Target, an RNase A-like domain-containing protein from Enterobacterales: MPPPELHERIIQSKGVLDLSGSFSSLEIAEAAISQALHNNREWIKLWAASKPRHNMTISYDVGKTVGYVVQKGSNTTYKATKIRVALKYQTYNNKPYYIITSFPDK

Starting nanobody, numbered sequentially along the chain: EVKLVESGGGLVQPGGSLRLSCAASGFTGTFDNMGWYRQTPGKQRDLVADIDSFGSTNYGDSVKGRFTISRDNTKNTVYLQMNSLKPEDTAVYYCAAFNSRWRGKVYWGQGTQVTVSS

Predicted starting complex, target first:
Amino acid sequence: MPPPELHERIIQSKGVLDLSGSFSSLEIAEAAISQALHNNREWIKLWAASKPRHNMTISYDVGKTVGYVVQKGSNTTYKATKIRVALKYQTYNNKPYYIITSFPDK
Amino acid sequence: EVKLVESGGGLVQPGGSLRLSCAASGFTGTFDNMGWYRQTPGKQRDLVADIDSFGSTNYGDSVKGRFTISRDNTKNTVYLQMNSLKPEDTAVYYCAAFNSRWRGKVYWGQGTQVTVSS
């Protein structure tokens, strides 16, 4: 069964998301996000160099289970090895971007 | 060896359209990200559009609503449909491709010239 938070996120969806995901723990989420940012650093640099008005979404396969996703309208859970990280171009803590959100994805 | 080859550039009048294509060879997987950047002399490369392996897209502000990026993962090919072209769109357009799990390096094409002029 999926964690209660994952189910609640799907129930609260306005039909924009077909899947909802939850990381297995905060420690796993932090490690996965750090790995995604590091391994995408060259791509992020290109995006940030243009001083963009648009956000950037990174898709990264960690290669091991980081959490679970539930398909909308279903109790079926899927183990997720992939994550998405959404970035906004805005100077924050001496970096040219700010993490908006991240979640496991299929 | 990974190679990116662009095609479809050229001279077009304002208000016209062009379709750019970029085919990748030498790579058997699917790139995480593919995209188009453009550069005019003396300036840095600017994002035009990019697209991930799930089809999620980003556009530069000056081209949003006029340009459409798409990809065919079975051919490792990315396309840029450019409508309502303006003189300000004149630049060399570069294809870029990225896979975070294979060396974390961005691959670039040679560039194709797009000139919008009457």

All structures and binding effects described here are computed predictions, not measurements.

## Design 1

The starting nanobody is the first template, and its Asn33 rests on target Trp43 and its Ser100 on target Asn39 and Tyr60. What happens with aspartate in place of Asn33 and threonine in place of Ser100?

The design comes out behind in the prediction, so the template stays. No reliable binding pose emerges, though a new charge beside the tryptophan ring may be costly.

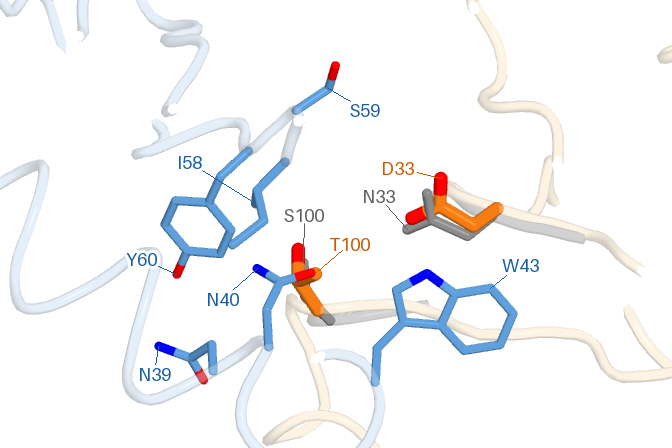
Aspartate in place of Asn33 and threonine in place of Ser100, overlaid on the template's pose (old side chains gray, new orange), with target Asn39, Trp43 and Tyr60 (blue). Throughout, dashed lines are the polar contacts of just the one model drawn; the text follows the consensus of the predictions, so the two can differ.

## Design 2

Binder Gly35 grazes target Trp43, while binder Arg101 hydrogen-bonds to the backbone of target Asp61. How do threonine in place of Gly35 and alanine in place of Arg101 fare?

Predicted affinity is lower, and neither change is kept. The pose is uncertain, but threonine may crowd the tryptophan, and alanine's side chain cannot hydrogen-bond.

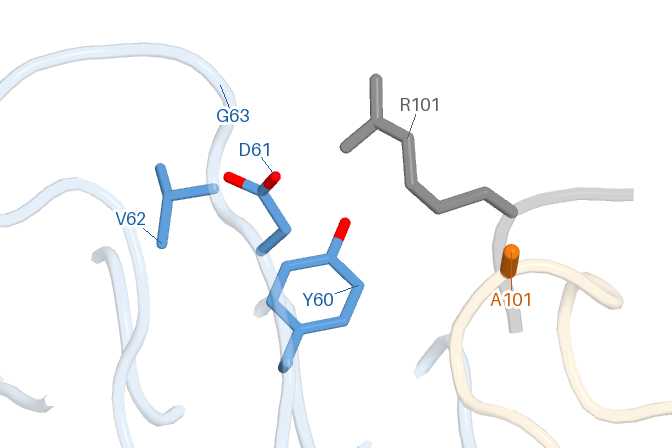
Alanine in place of Arg101, with target Tyr60, Asp61 and Val62.

## Design 3

Val106, in the binder's CDR3 loop, lies against Glu42, Trp43 and Leu46 of a target helix. What does isoleucine in place of Val106 do?

It is expected to enhance affinity, and this design becomes the template. Isoleucine touches the same residues, so its extra carbon probably fills this largely nonpolar patch more snugly.

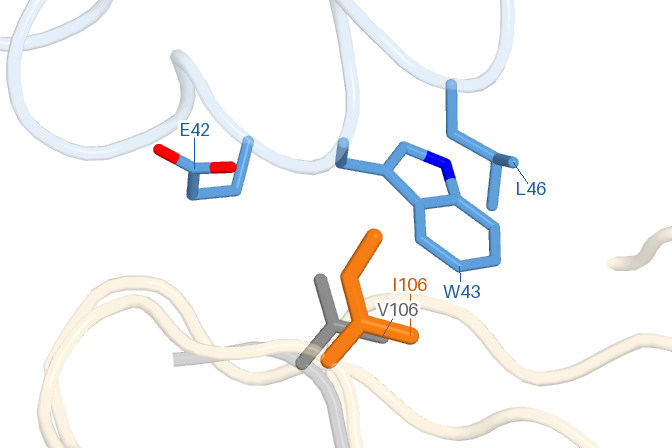
Isoleucine in place of Val106, with target Glu42, Trp43 and Leu46.

## Design 4

In the binder's CDR2, Phe54 leans on target Arg84 and Asn58 on target His54. What follows from glutamate in place of Phe54 and alanine in place of Asn58?

The pair is computed to be unfavorable and is dropped. There is no dependable pose to inspect, but lost packing surface may outweigh any attraction between glutamate and arginine.

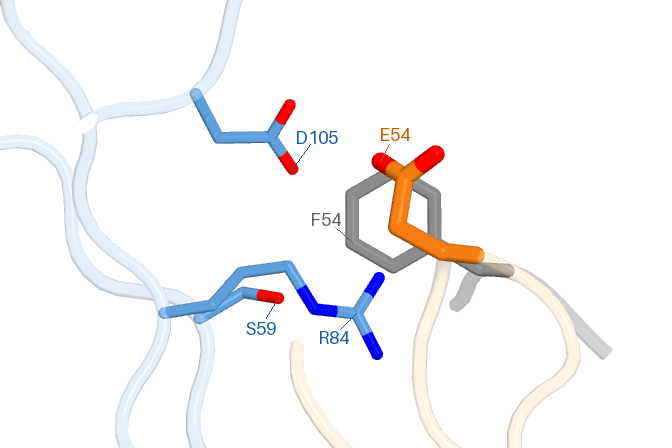
Glutamate in place of Phe54, with target Ser59, Arg84 and Asp105.

## Design 5

Binder Asp52 has no consistent target partner, and binder Phe98 sits against target Asn40 and Trp43. What about glutamine in place of Asp52 and leucine in place of Phe98?

The design comes out ahead in the prediction and is the new template. Gln52 reaches a target strand, touching Ile58 and hydrogen-bonding to the backbone of Thr57 and Ser59 and to the Ser59 side chain. Leu98 keeps only the Trp43 contact. Binder Asn33 and Asp50 gain hydrogen bonds to target Asn40 and Trp43, respectively, and binder Phe54 trades target Arg84 for target Asp61. The longer, neutral glutamine plausibly suits the strand, but this comparison cannot separate the two changes.

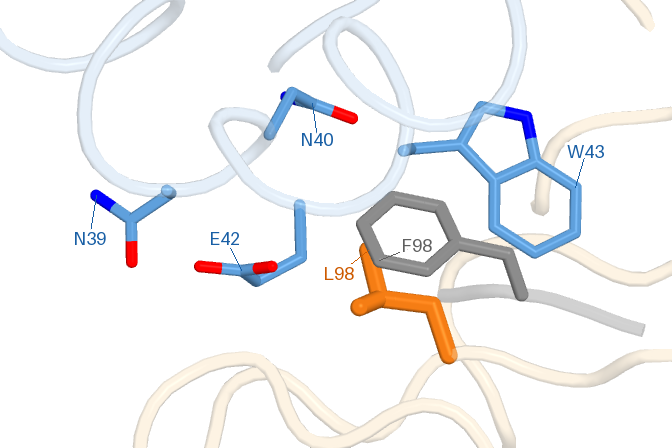
Leucine in place of Phe98, with target Asn40 and Trp43.

## Design 6

Binder Gln52 engages target Thr57, Ile58 and Ser59, while binder Ile106 covers target Glu42, Trp43 and Leu46. What results from aspartate in place of Gln52 and valine in place of Ile106?

Predicted affinity is much lower, and the template stands. The nanobody cannot be placed with confidence, perhaps because shorter side chains loosen its hold on strand and helix at once.

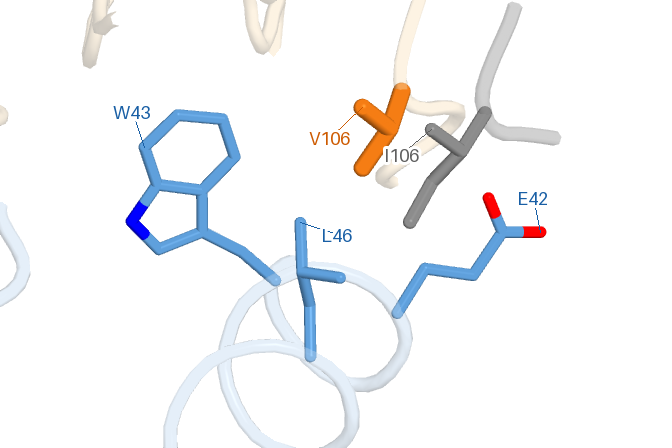
Valine in place of Ile106, with target Glu42, Trp43 and Leu46.

## Design 7

Gly104 in CDR3 only brushes target Glu42. How does glutamate in place of Gly104 compare?

It is predicted to be harmless but no real help, and the template is unchanged. The glutamate lies against target Asn39, Asn40 and Arg41, hydrogen-bonds to the backbone of the last two and forms a salt bridge with Arg41. The cost of stripping water from its charge may cancel these gains.

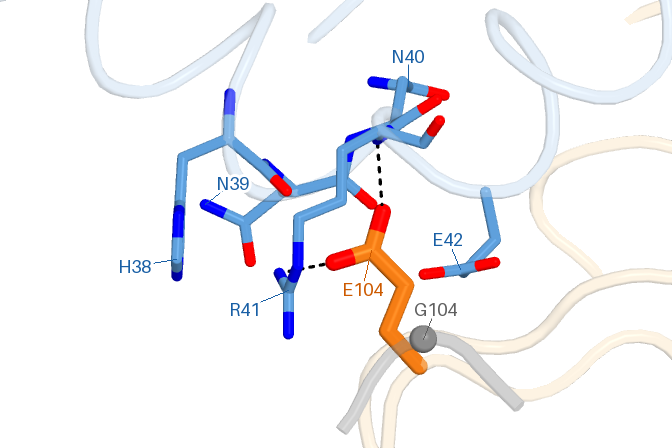
Glutamate in place of Gly104, with target Asn39, Asn40, Arg41 and Glu42.

## Design 8

In CDR1, Asn33 hydrogen-bonds to target Asn40 and rests on target Trp43, which binder Gly35 just reaches. What happens with tyrosine in place of both Asn33 and Gly35?

The design comes out far behind in the prediction and is set aside. No trustworthy pose is found; there may be too little room beside the tryptophan for these large rings.

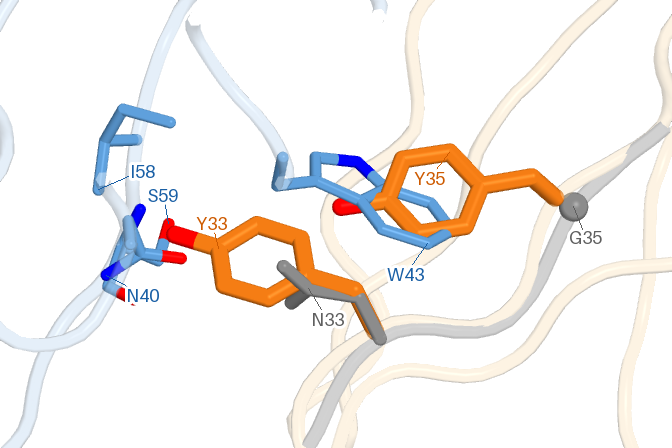
Tyrosine in place of Asn33 and Gly35, overlaid on the template's pose, with target Asn40, Trp43 and Ile58.

## Design 9

Binder Asn33 contacts target Asn40 and Trp43, and binder Ser56 hydrogen-bonds to target Ser59 and Arg84. What do arginine in place of Asn33 and lysine in place of Ser56 bring?

They are expected to reduce affinity sharply and are not kept. Arg33 still touches Trp43 but bonds to the backbone of target Thr57 instead of to Asn40. Lys56 touches Thr57, loses serine's hydrogen bonds and puts a positive charge near Arg84. Binder Phe54 and Asn58 also lose strand contacts. Repulsion and lost hydrogen bonds could both contribute.

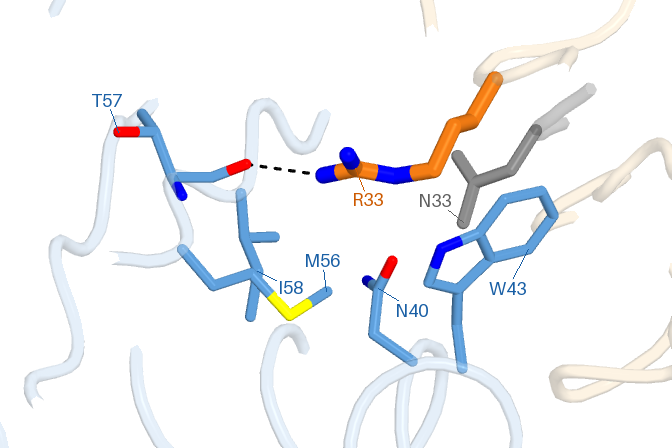
Arginine in place of Asn33, with target Asn40, Trp43 and Thr57.

## Design 10

Binder Asn33 meets target Asn40 and Trp43, and binder Ile106 meets target Glu42, Trp43 and Leu46. How do methionine in place of Asn33 and phenylalanine in place of Ile106 fare?

The pair is computed to be strongly unfavorable, so the template remains. The pose is unresolved, but methionine lacks asparagine's hydrogen-bonding amide, and a rigid ring may fit the helix poorly.

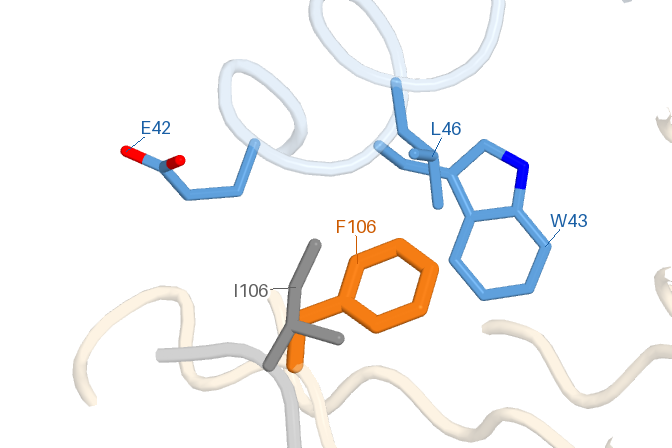
Phenylalanine in place of Ile106, with target Glu42, Trp43 and Leu46.

## Design 11

Binder Ile106 spans target Glu42, Trp43 and Leu46. What does valine in place of Ile106 do by itself?

It is predicted to be harmful, and isoleucine stays. Valine touches Glu42 and Trp43 but here misses Leu46, consistent with a looser fit. The larger predicted loss in design 6 suggests that aspartate at binder position 52 carries its own cost.

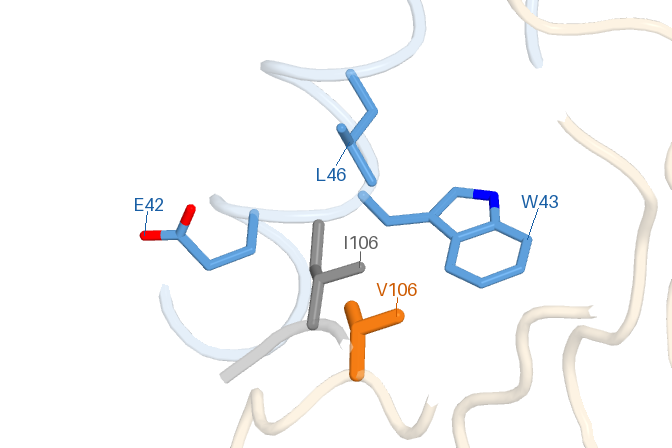
Valine in place of Ile106, with target Glu42, Trp43 and Leu46.

## Design 12

Binder Gly35 and Arg103 make only glancing contact with target Trp43 and Arg41, respectively. What follows from serine in place of Gly35 and lysine in place of Arg103?

Predicted affinity is far lower, and both changes are discarded. With no credible pose, contacts cannot explain the drop. Designs 2 and 8 also replace Gly35, hinting that space there is tight, though each includes a second change.

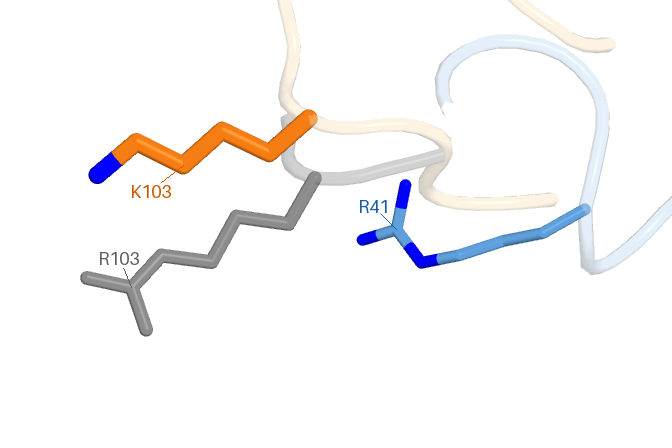
Lysine in place of Arg103, with target Arg41.

## Design 13

In CDR3, Asn99 has no lasting target contact and Gly104 skims target Glu42. What about phenylalanine in place of Asn99 and glutamate in place of Gly104?

The combination is predicted to be helpful and becomes the template. Glu104 forms a salt bridge with target Arg41, and binder Arg103 now touches target Asn39 and hydrogen-bonds to its backbone. Phe99 finds no steady partner on the target. Since glutamate alone makes little predicted difference in design 7, phenylalanine seems to contribute indirectly, perhaps by shaping the loop.

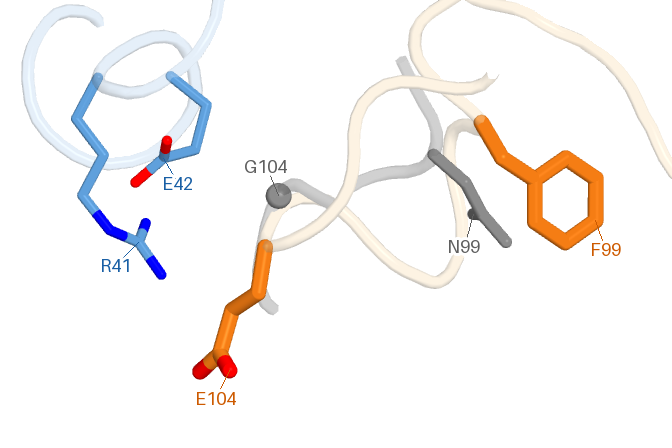
Glutamate in place of Gly104 and phenylalanine in place of Asn99, with target Arg41 and Glu42.

## Design 14

Binder Leu98 rests on target Trp43, and binder Ile106 now touches target Glu42 and Trp43. What results from proline in place of Leu98 and valine in place of Ile106?

The design comes out far behind in the prediction, leaving the template as it is. No clear pose emerges. Valine is already computed to be unfavorable in design 11, and proline may add to that by distorting the CDR3 backbone.

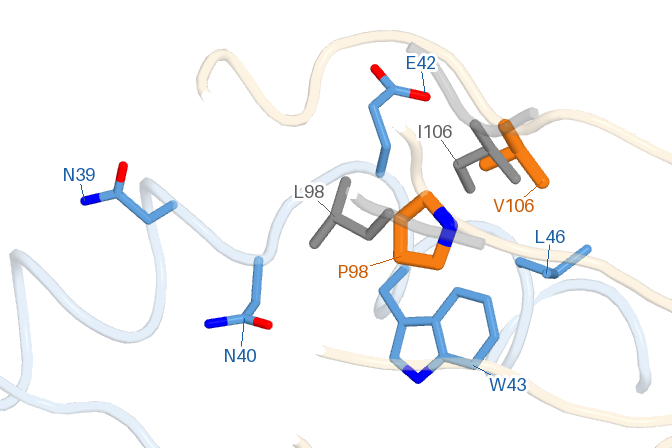
Proline in place of Leu98 and valine in place of Ile106, with target Asn40, Glu42, Trp43 and Leu46.

## Design 15

Binder Asn58 lies on target Met56 and hydrogen-bonds to the backbone of target Thr57. How does tyrosine in place of Asn58 compare?

It is expected to reduce affinity greatly and is not adopted. Tyrosine keeps those contacts, adds packing against target Asn55 and Thr57, and bonds to the Thr57 side chain. However, binder Leu47 loses target His54, and binder Gln52 loses target Thr57 and Ile58. The bulky ring may gain its contacts by pushing its neighbors off the target.

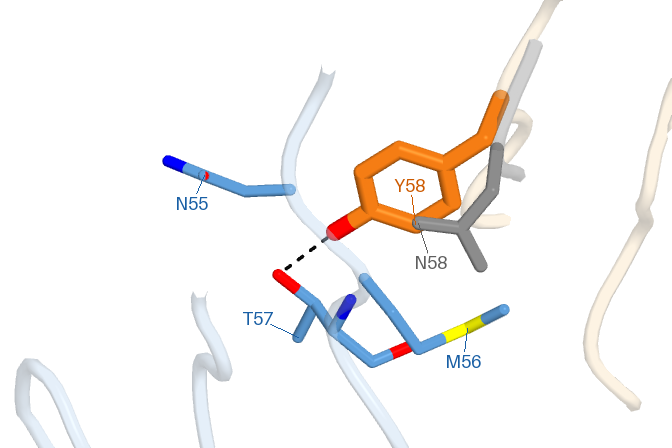
Tyrosine in place of Asn58, with target Asn55, Met56 and Thr57.

## Design 16

Binder Gln52 hydrogen-bonds to the backbone of target Thr57 and Ser59 and touches target Ile58. What does histidine in place of Gln52 do?

Predicted affinity is about the same, and glutamine stays. Histidine retains the Ile58 contact without the hydrogen bonds. Reaching Ile58, or avoiding aspartate's negative charge, may therefore matter more than those bonds.

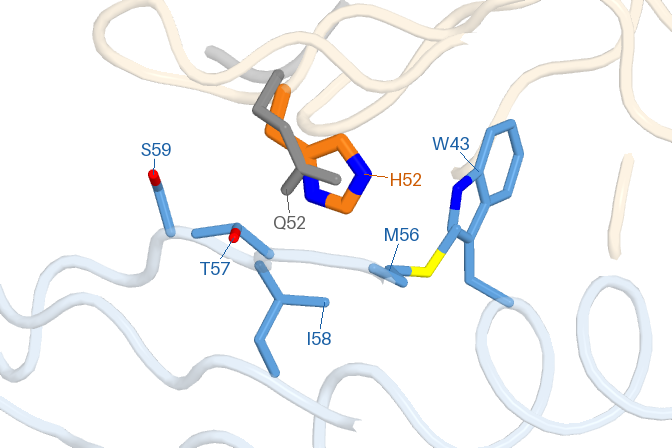
Histidine in place of Gln52, with target Thr57, Ile58 and Ser59.

## Design 17

Binder Ile106 sits against target Glu42 and Trp43. What happens with tyrosine in place of Ile106?

The change is computed to be unfavorable and is dropped. Tyrosine touches both residues and also target Leu46, but binder Arg103 loses its hydrogen bond to the backbone of target Asn39. With valine also behind in the prediction, shape seems to count for more than size here.

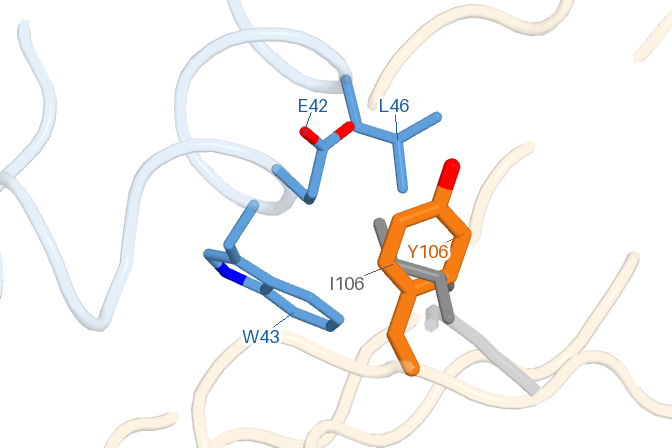
Tyrosine in place of Ile106, with target Glu42, Trp43 and Leu46.

## What the predictions favor

The best overall is design 13: EVKLVESGGGLVQPGGSLRLSCAASGFTGTFDNMGWYRQTPGKQRDLVADIQSFGSTNYGDSVKGRFTISRDNTKNTVYLQMNSLKPEDTAVYYCAALFSRWREKIYWGQGTQVTVSS

It carries Gln52, Leu98, Phe99, Glu104 and Ile106. Its predicted affinity is far higher than the starting nanobody's, and its interface is modelled with moderate confidence.

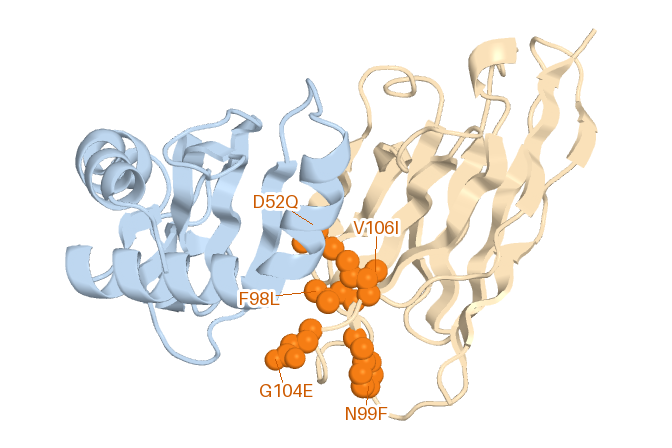
The final complex, with the target pale blue, the binder pale orange and side chains that differ from the start as orange spheres.

On the target helix, the predictions favor close, largely nonpolar packing: binder Ala96, Leu98 and Ile106 against Trp43, and binder Tyr37 and Trp108 against Leu46. Isoleucine is preferred to valine or tyrosine at position 106. Small polar binder residues, Asn33 and Asp50, supply hydrogen bonds to target Asn40 and Trp43. Nearby, binder Arg103 meets target Asn39 and binder Glu104 pairs with target Arg41, with a predicted gain only when Phe99 is present too.

Along the target strand from Met56 to Asp61, the favored binder has glutamine or histidine at position 52, compact hydrogen-bonding residues at 56 and 58, and an aromatic ring at 54.

The predictions argue against tyrosine at binder position 58, despite its added contacts. More tentatively, because these changes come only in pairs, they disfavor replacing Asn33 or Gly35, glutamate at 54, proline at 98, and a positive charge at 56 beside target Arg84.